# Minibinder design against a DoxX family protein

Target sequence: MRKKNSSLLFTWSYYTSTLFFTFIILFSVGNYLFNNDFIREGFIKMGYPTYIIYPLAAVKMVGLAVIWSRKQNLLFGLAYAGFFYNCILAAFAHLMIHDNGQWFAVAALILIVISYFTSNHSLYKKSNNGSSTENEVGV

Starting binder: EKKEEAKKIIEEMLEILEKLFEIGLEIARKYAEEDPKDGFIAVFIVTLFHIEQRYYIYQMLEAVEDE

In silico complex, binder last:
């Protein structure tokens, strides 16, 4: 990648927003693994076995891995879409339950949107069709 | 009356999520024909995120029903 002020800004914005989003998702995974009594009850009522919570935690980790891979493929799009809709629904659910958890969901939503637009801009090959390896060698 | 309006909105949200799930699975299935490993991961992502989305819908529906 050639030196440009906007390119550097978008790269920093991507890494910052993605890192903070990652921390929020890791907090959510921790709740799934260690504070799951309420969540288990909800899935029982839906007719799912309670161990479904562990694959659900795993998919969040897989989604984060896909996002951090920075490969602009179908998995990249699916992970961002999944997290985006998840954050919207989480915000509404927390609002209706009145547990003040919506602030985490709103923050995550803002961060994933920033991450998506900055990743798309900084990773899109408009003028250079080289790999990111060439950017490592550059200056 | 407010309950019924909120319930209708939540059920409409669920209908939209079901359509997105079907589209996502079809996309993942087509992708799996070209790259089975990434196709499996795509199915995993689409399916498990959909299950969590249904969980949130259920939570909203219960909140309405319980007043």

All structures and binding outcomes described here were predicted by computer rather than measured.

## The binding face of helix 2

The first variant combined I45→A and Y58→R. Binder I45 had rested against target V59, V62 and L78, and binder Y58 against target M46. Taken together, the substitutions appeared to disfavor predicted binding, so the starting design remained the incumbent, the best so far. R58 met target K45 and M46, but A45 only grazed target V59. Alanine probably left a hydrophobic patch uncovered, and arginine beside a lysine may have added repulsion.

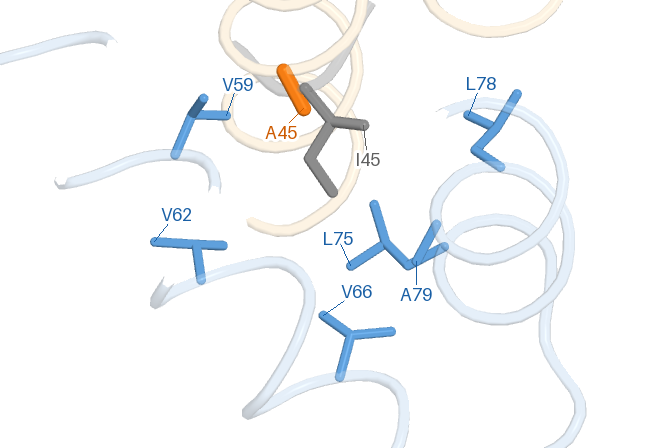
I45→A near target V59, V62 and L78, with the old side chain gray, the new one orange and target residues blue. The close-ups each come from a single predicted structure, whose polar contacts are dashed; the description keeps to bonds found in a majority of the models.

Next came A32→S, Y56→Q and Y58→S. A32 had no steady partner, while Y56 covered target L89, A90 and A93, and Y58 touched target M46. Modelled binding was far weaker than in the incumbent. The binder could not be placed reliably, so no new contacts could be read, though losing two aromatic rings was a plausible cause.

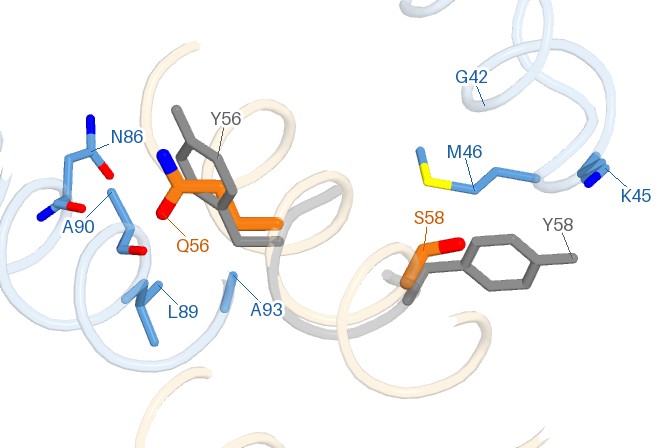
Y56→Q and Y58→S with target M46, L89, A90 and A93.

I41→Y and Q53→M changed residues lying on target L75 and L89, respectively. Introducing them gave no clear shift in predicted binding, and neither was kept. Y41 still met target L75, and M53 spread across target G82, Y85, N86 and L89. That gain may have been offset as binder L17 and L20 lost contacts and binder E52 lost its hydrogen bond to target N86.

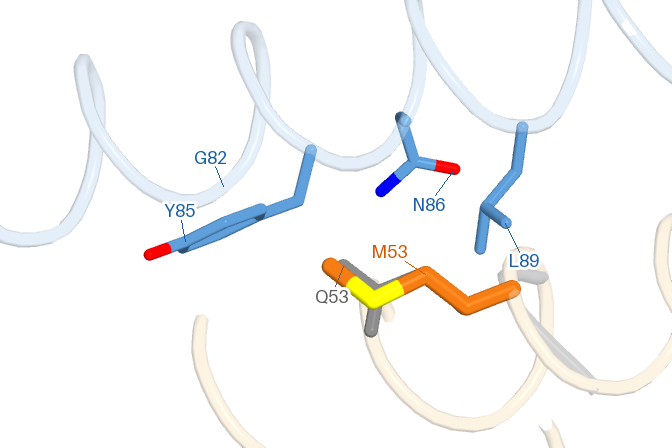
Q53→M beside target G82, Y85, N86 and L89.

I51→V shortened a side chain nestled among target F43, Y48, I52 and L56, while Y56→M and Y58→M replaced the rings on target A93 and M46. The set weakened computed binding. V51 no longer reached target F43, M56 exchanged target A93 for N86, and M58 kept its partner. The smaller or more flexible replacements probably filled these sites less well.

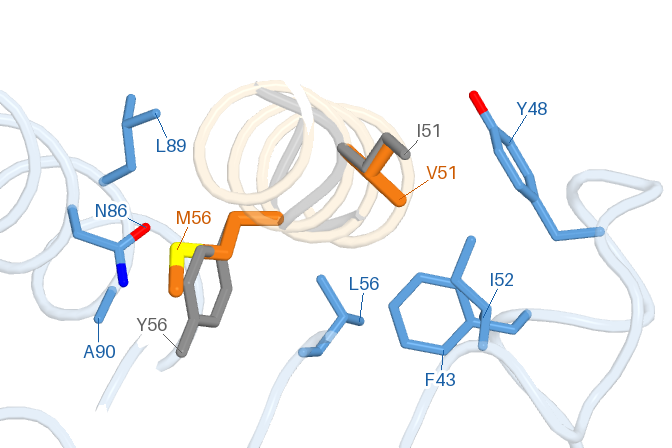
I51→V and Y56→M with target F43, Y48, L56 and L89.

A42→F enlarged a residue that only brushed target L75 and L78, and I51→F put a ring into the cluster around target Y48. The pair appeared to impair modelled binding. F42 settled against target L74, L75 and L78, but F51 lost target F43 and L56, and binder I27 came off target L74. One or both rings may have been too bulky.

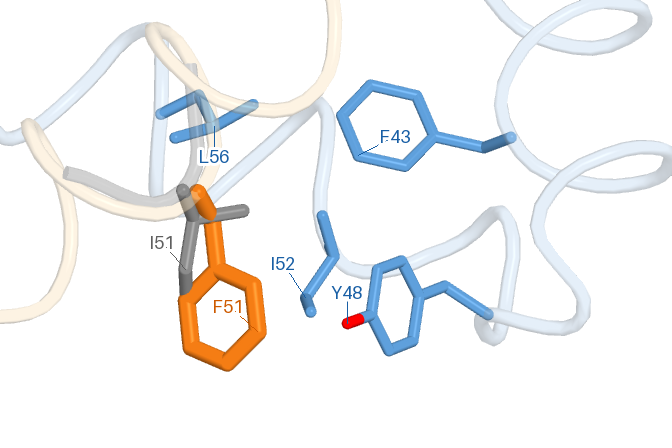
I51→F among target F43, Y48, I52 and L56.

## Around target L74 to F83

I45→M altered the residue on target V59, V62 and L78, and Q59→L the one on target F38 and I97. Against the incumbent, this variant won on predicted affinity and took its place. M45 kept the old partners and added target A79, while L59 lay against target F38 and A93. Methionine's reach and leucine's nonpolar surface could each have suited these hydrophobic sites, even though binder E62 lost its salt bridge to target K45.

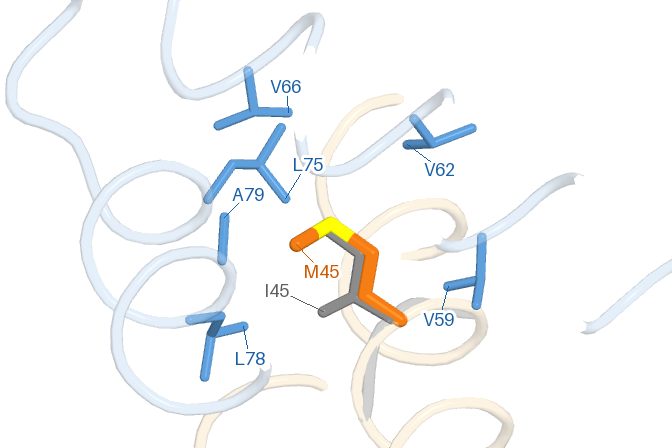
I45→M among target V59, V62, L78 and A79.

On that background came I27→L and Y31→E, both at contacts with target L74, and Y58→F, whose tyrosine now lay on target G42, K45 and M46. Taken as a set, they appeared to favor predicted binding and were carried forward. Each kept its partners. Binder E62 regained its salt bridge, while binder E52 lost its hydrogen bond to target N86. The restored charge pair may have helped, but no single substitution could be credited.

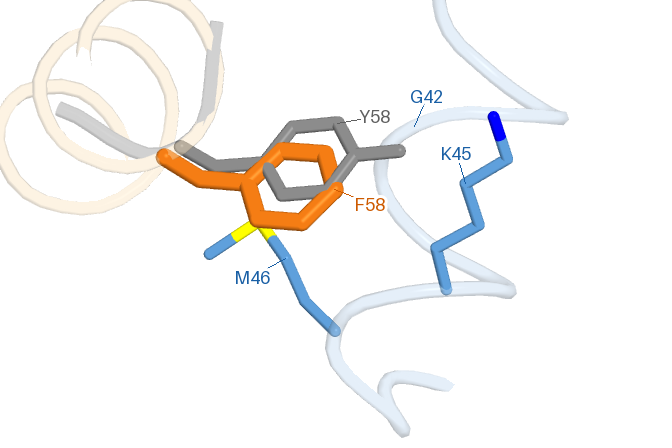
Y58→F beside target G42, K45 and M46.

E31→M, F49→S and E67→G followed. E31 had touched target L74, F49 had covered target G82 and F83, and E67 had skimmed target H98. Computed binding was weaker than in the incumbent. M31 added target L75, but S49 only grazed target N86 and G67 had no steady partner. Glycine leaves room on a helix for a large side chain, and serine probably could not fill the space over target G82.

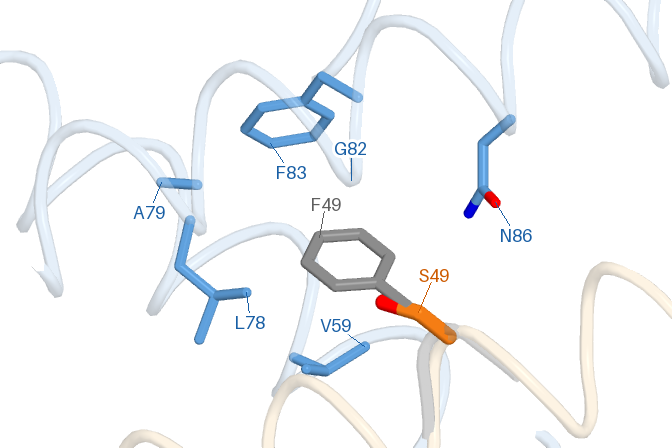
F49→S near target G82, F83 and N86.

F49→M replaced the same ring over target G82 and F83, alongside Q53→P, whose glutamine now hydrogen-bonded to target N86 and touched target L89. Introducing both brought a steep decline in predicted binding. M49 met target V59, A79 and G82, while P53 touched target N86 without the hydrogen bond. Proline lacks the backbone NH that a helix relies on, so it likely strained helix 2.

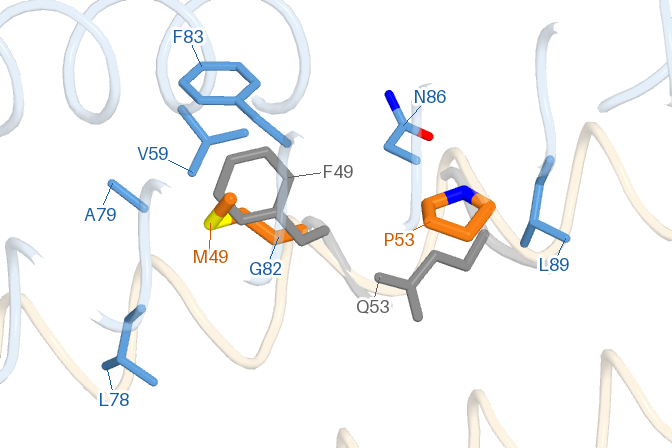
F49→M and Q53→P with target G82, F83, N86 and L89.

## Around target Y85 to M96

Another variant joined L48→I, Q53→M and Y55→L. L48 had lain on target P55, L56 and V59, Q53 on target N86 and L89, and Y55 on target I39, F43 and M46. The combination weakened modelled binding. All three kept those neighbors, though M53 lacked the hydrogen bond and binder F44 and I51 each lost a contact. Because Q53→M had appeared in a neutral variant, the altered shapes at 48 and 55 were the likelier causes.

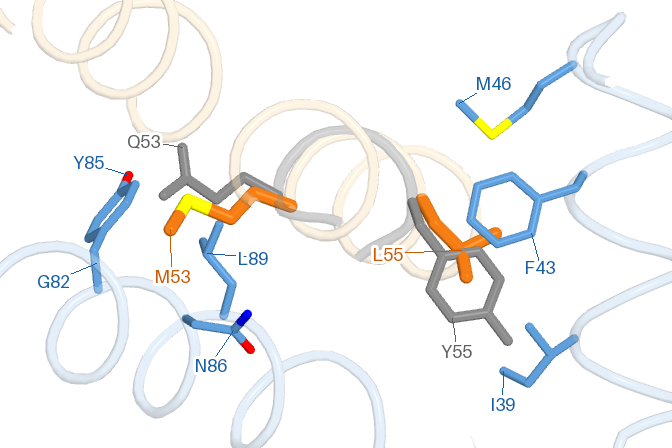
Y55→L and Q53→M with target I39, F43, M46, N86 and L89.

Q53→K changed the partner of target N86, R54→Y a residue skimming target M46 and Y48, and M60→V one spanning target L89, F92, A93 and M96. Together they appeared to impair predicted binding severely. K53 kept the hydrogen bond, Y54 hardly touched the target, and V60 lost target L89. Partly burying lysine's charge may have been costly, as may shortening residue 60.

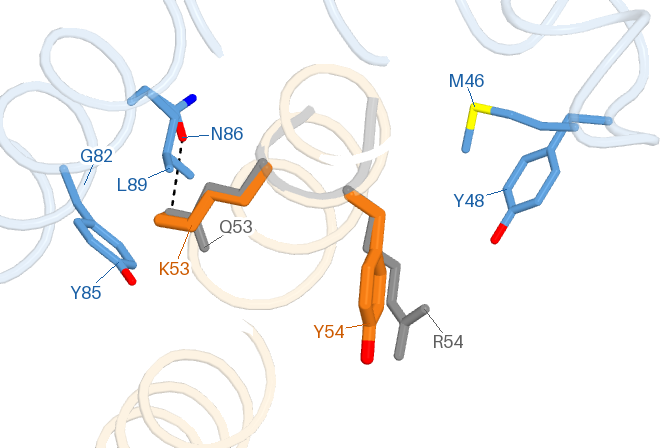
Q53→K and R54→Y with target M46, Y48, Y85 and N86.

Y56→F removed the hydroxyl from the ring on target L89, A90 and A93, and A63→Y enlarged a residue on target M96. This variant lost to the incumbent on computed affinity. F56 kept its partners, and Y63 added target I97 and a hydrogen bond to target H98. However, binder L59 and M60 each lost a contact, suggesting that bulk at 63 disturbed the packing nearby.

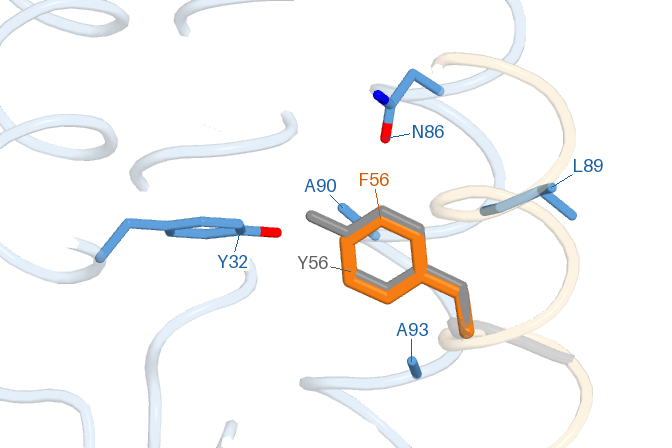
Y56→F beside target L89, A90 and A93.

L17→T and L27→V changed helix 1 contacts with target L89 and L74, while M60→I changed the residue across target L89, F92, A93 and M96. Taken together, they appeared neutral in the prediction and were not kept. T17 hydrogen-bonded to target Y85, V27 added target L78, and I60 lost target L89. Small gains and losses may have cancelled.

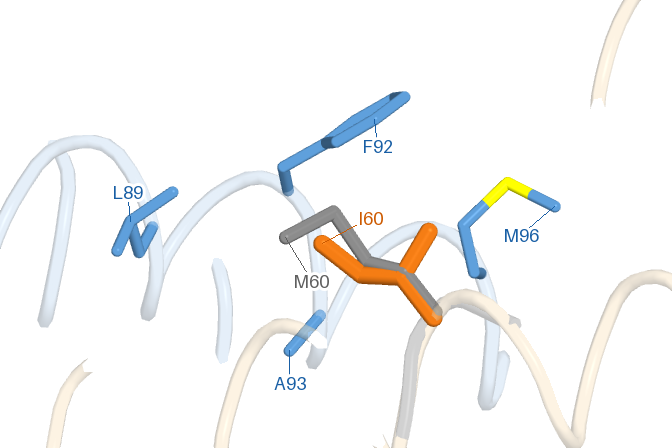
M60→I among target L89, F92, A93 and M96.

I10→K, M13→I and L20→F all fell in helix 1. I10 had rested on target M96, M13 had brushed target L89 and F92, and L20 had met target Y85. Predicted binding was much weaker than in the incumbent. K10 found no steady partner, I13 grazed target L89, and F20 stayed on target Y85. Trading a hydrophobic contact for a charge may have hurt, but the contacts did not fully explain so large a drop.

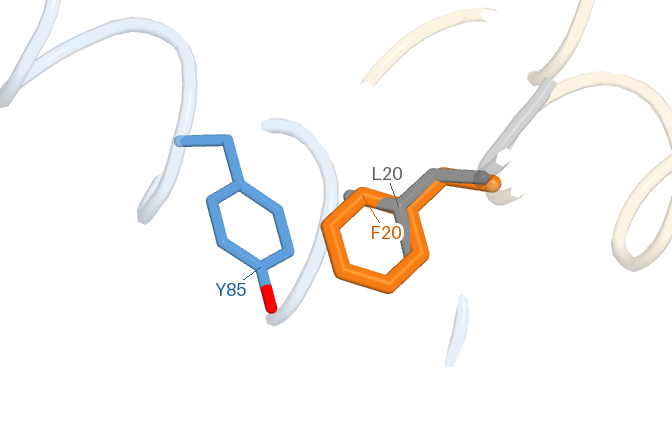
L20→F beside target Y85.

## The salt bridges and the end of helix 2

E52→D shortened a side chain that hydrogen-bonded to target Y32 and formed a salt bridge with target K60. With it came Q53→I, at target N86 and L89, and A63→L, at target M96. Introducing the three produced a large decline in modelled binding. D52 kept both polar links and L63 kept its partner, but I53 lost the hydrogen bond. The cause was unclear, although a shorter acid flanked by bulkier substitutions may have shifted the helix.

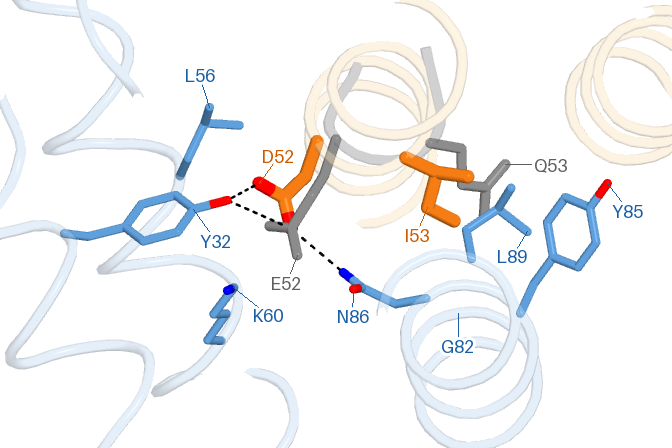
E52→D and Q53→I with target Y32, K60, N86 and L89.

A42→V enlarged the alanine just touching target L75 and L78, and E52→M replaced the acid linked to target Y32 and K60. The pair greatly weakened predicted binding. V42 made fuller contact with both leucines, while M52 lay against target Y32 and L56 with neither polar link. Leaving the target's lysine without its countercharge was the likeliest cost.

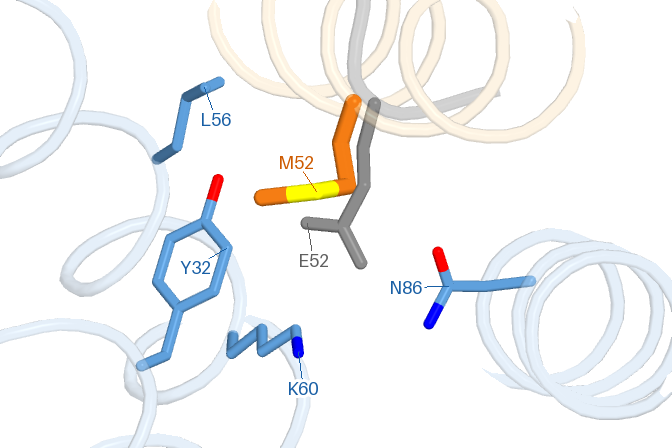
E52→M near target Y32, L56 and K60.

A63→W and E67→I changed the residue on target M96 and the terminal one skimming target H98. They appeared to impair computed binding sharply. W63 touched target M96 and I97 and hydrogen-bonded to the former's backbone, while I67 had no steady contact. Binder L17 and M60 both lost target L89, so the large ring may have gained its contacts at the expense of the wider fit.

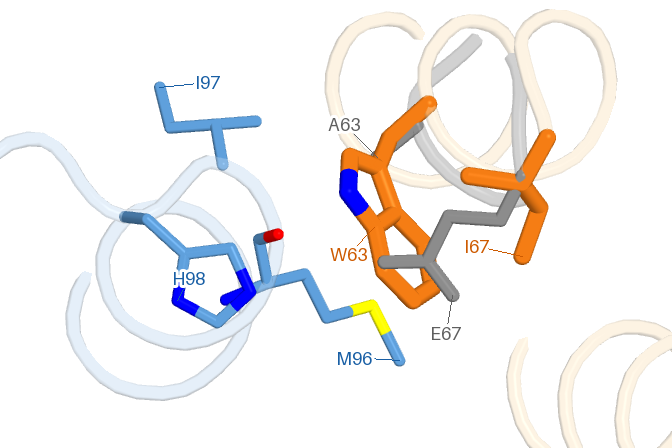
A63→W and E67→I with target M96, I97 and H98.

L48→T altered the leucine on target P55, L56 and V59, and E62→L the acid paired with target K45. Against the incumbent, this variant lost on predicted affinity. T48 kept the same neighbors, but L62 had no steady partner. The missing salt bridge and a small polar residue on a hydrophobic patch were both plausible causes.

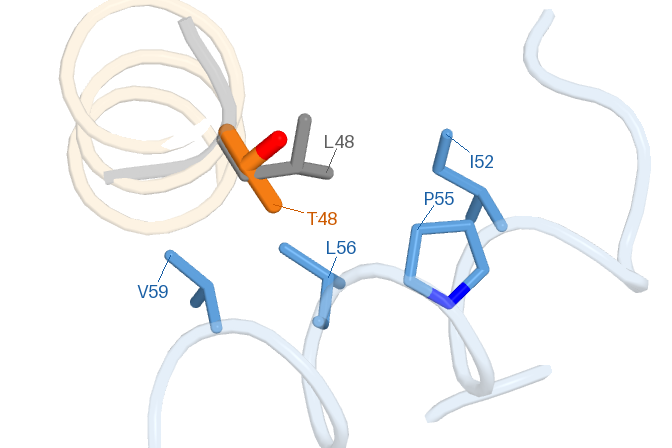
L48→T beside target P55, L56 and V59.

M45→I restored the original residue where methionine touched target V59, V62, L75, L78 and A79. It came with M60→V and A63→L, both at contacts with target M96. Taken together, they appeared to disfavor predicted binding strongly. I45 held only target V62 and L78, V60 lost target L89, and L63 added target I97, while binder Y56 and L59 left target A93. Reduced reach and crowding at 63 probably combined.

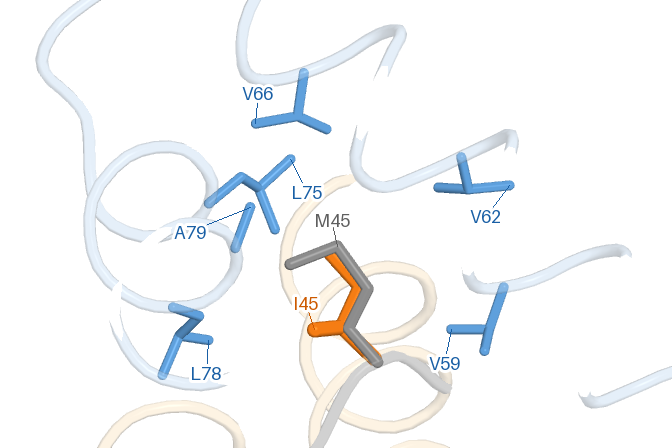
M45→I among target V59, V62, L75, L78 and A79.

## The whole interface

The best design overall carried I45→M, Q59→L, I27→L, Y31→E and Y58→F. It was predicted to bind better than the starting design, and its interface was modelled with confidence.

Final binder: EKKEEAKKIIEEMLEILEKLFEIGLELARKEAEEDPKDGFIAVFMVTLFHIEQRYYIFLMLEAVEDE

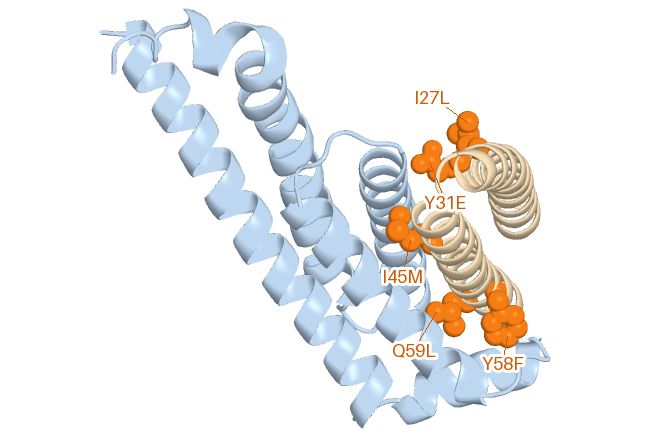
The final complex, with the target pale blue, the binder pale orange and the side chains that differ from the start as orange spheres.

## What this target wants from a binder

The predictions favored a long hydrophobic face on helix 2, although substitutions always came in groups, so individual preferences were inferred. That face had methionine at 45 reaching toward target A79, leucine at 48 and 59, isoleucine at 51 and methionine at 60, where isoleucine seemed tolerable. Aromatic rings sat at 44, 49, 55, 56 and 58, each covering a target glycine or alanine, a hydrophobic cluster, or both. On helix 1, nonpolar residues at 10, 20 and 27 gave support.

The favored polar contacts were binder E52 with target Y32 and K60, and binder E62 with target K45. Binder Q53 hydrogen-bonded to target N86, though methionine there was tolerated in one combination.

The predictions argued against shrinking 45 or 49, resizing 51, giving up the rings at 55, 56 or 58, replacing either salt-bridging glutamate, or putting proline or lysine at 53. Position 63 was best left as alanine: every variant that enlarged it fared worse, even when the new side chain gained contacts.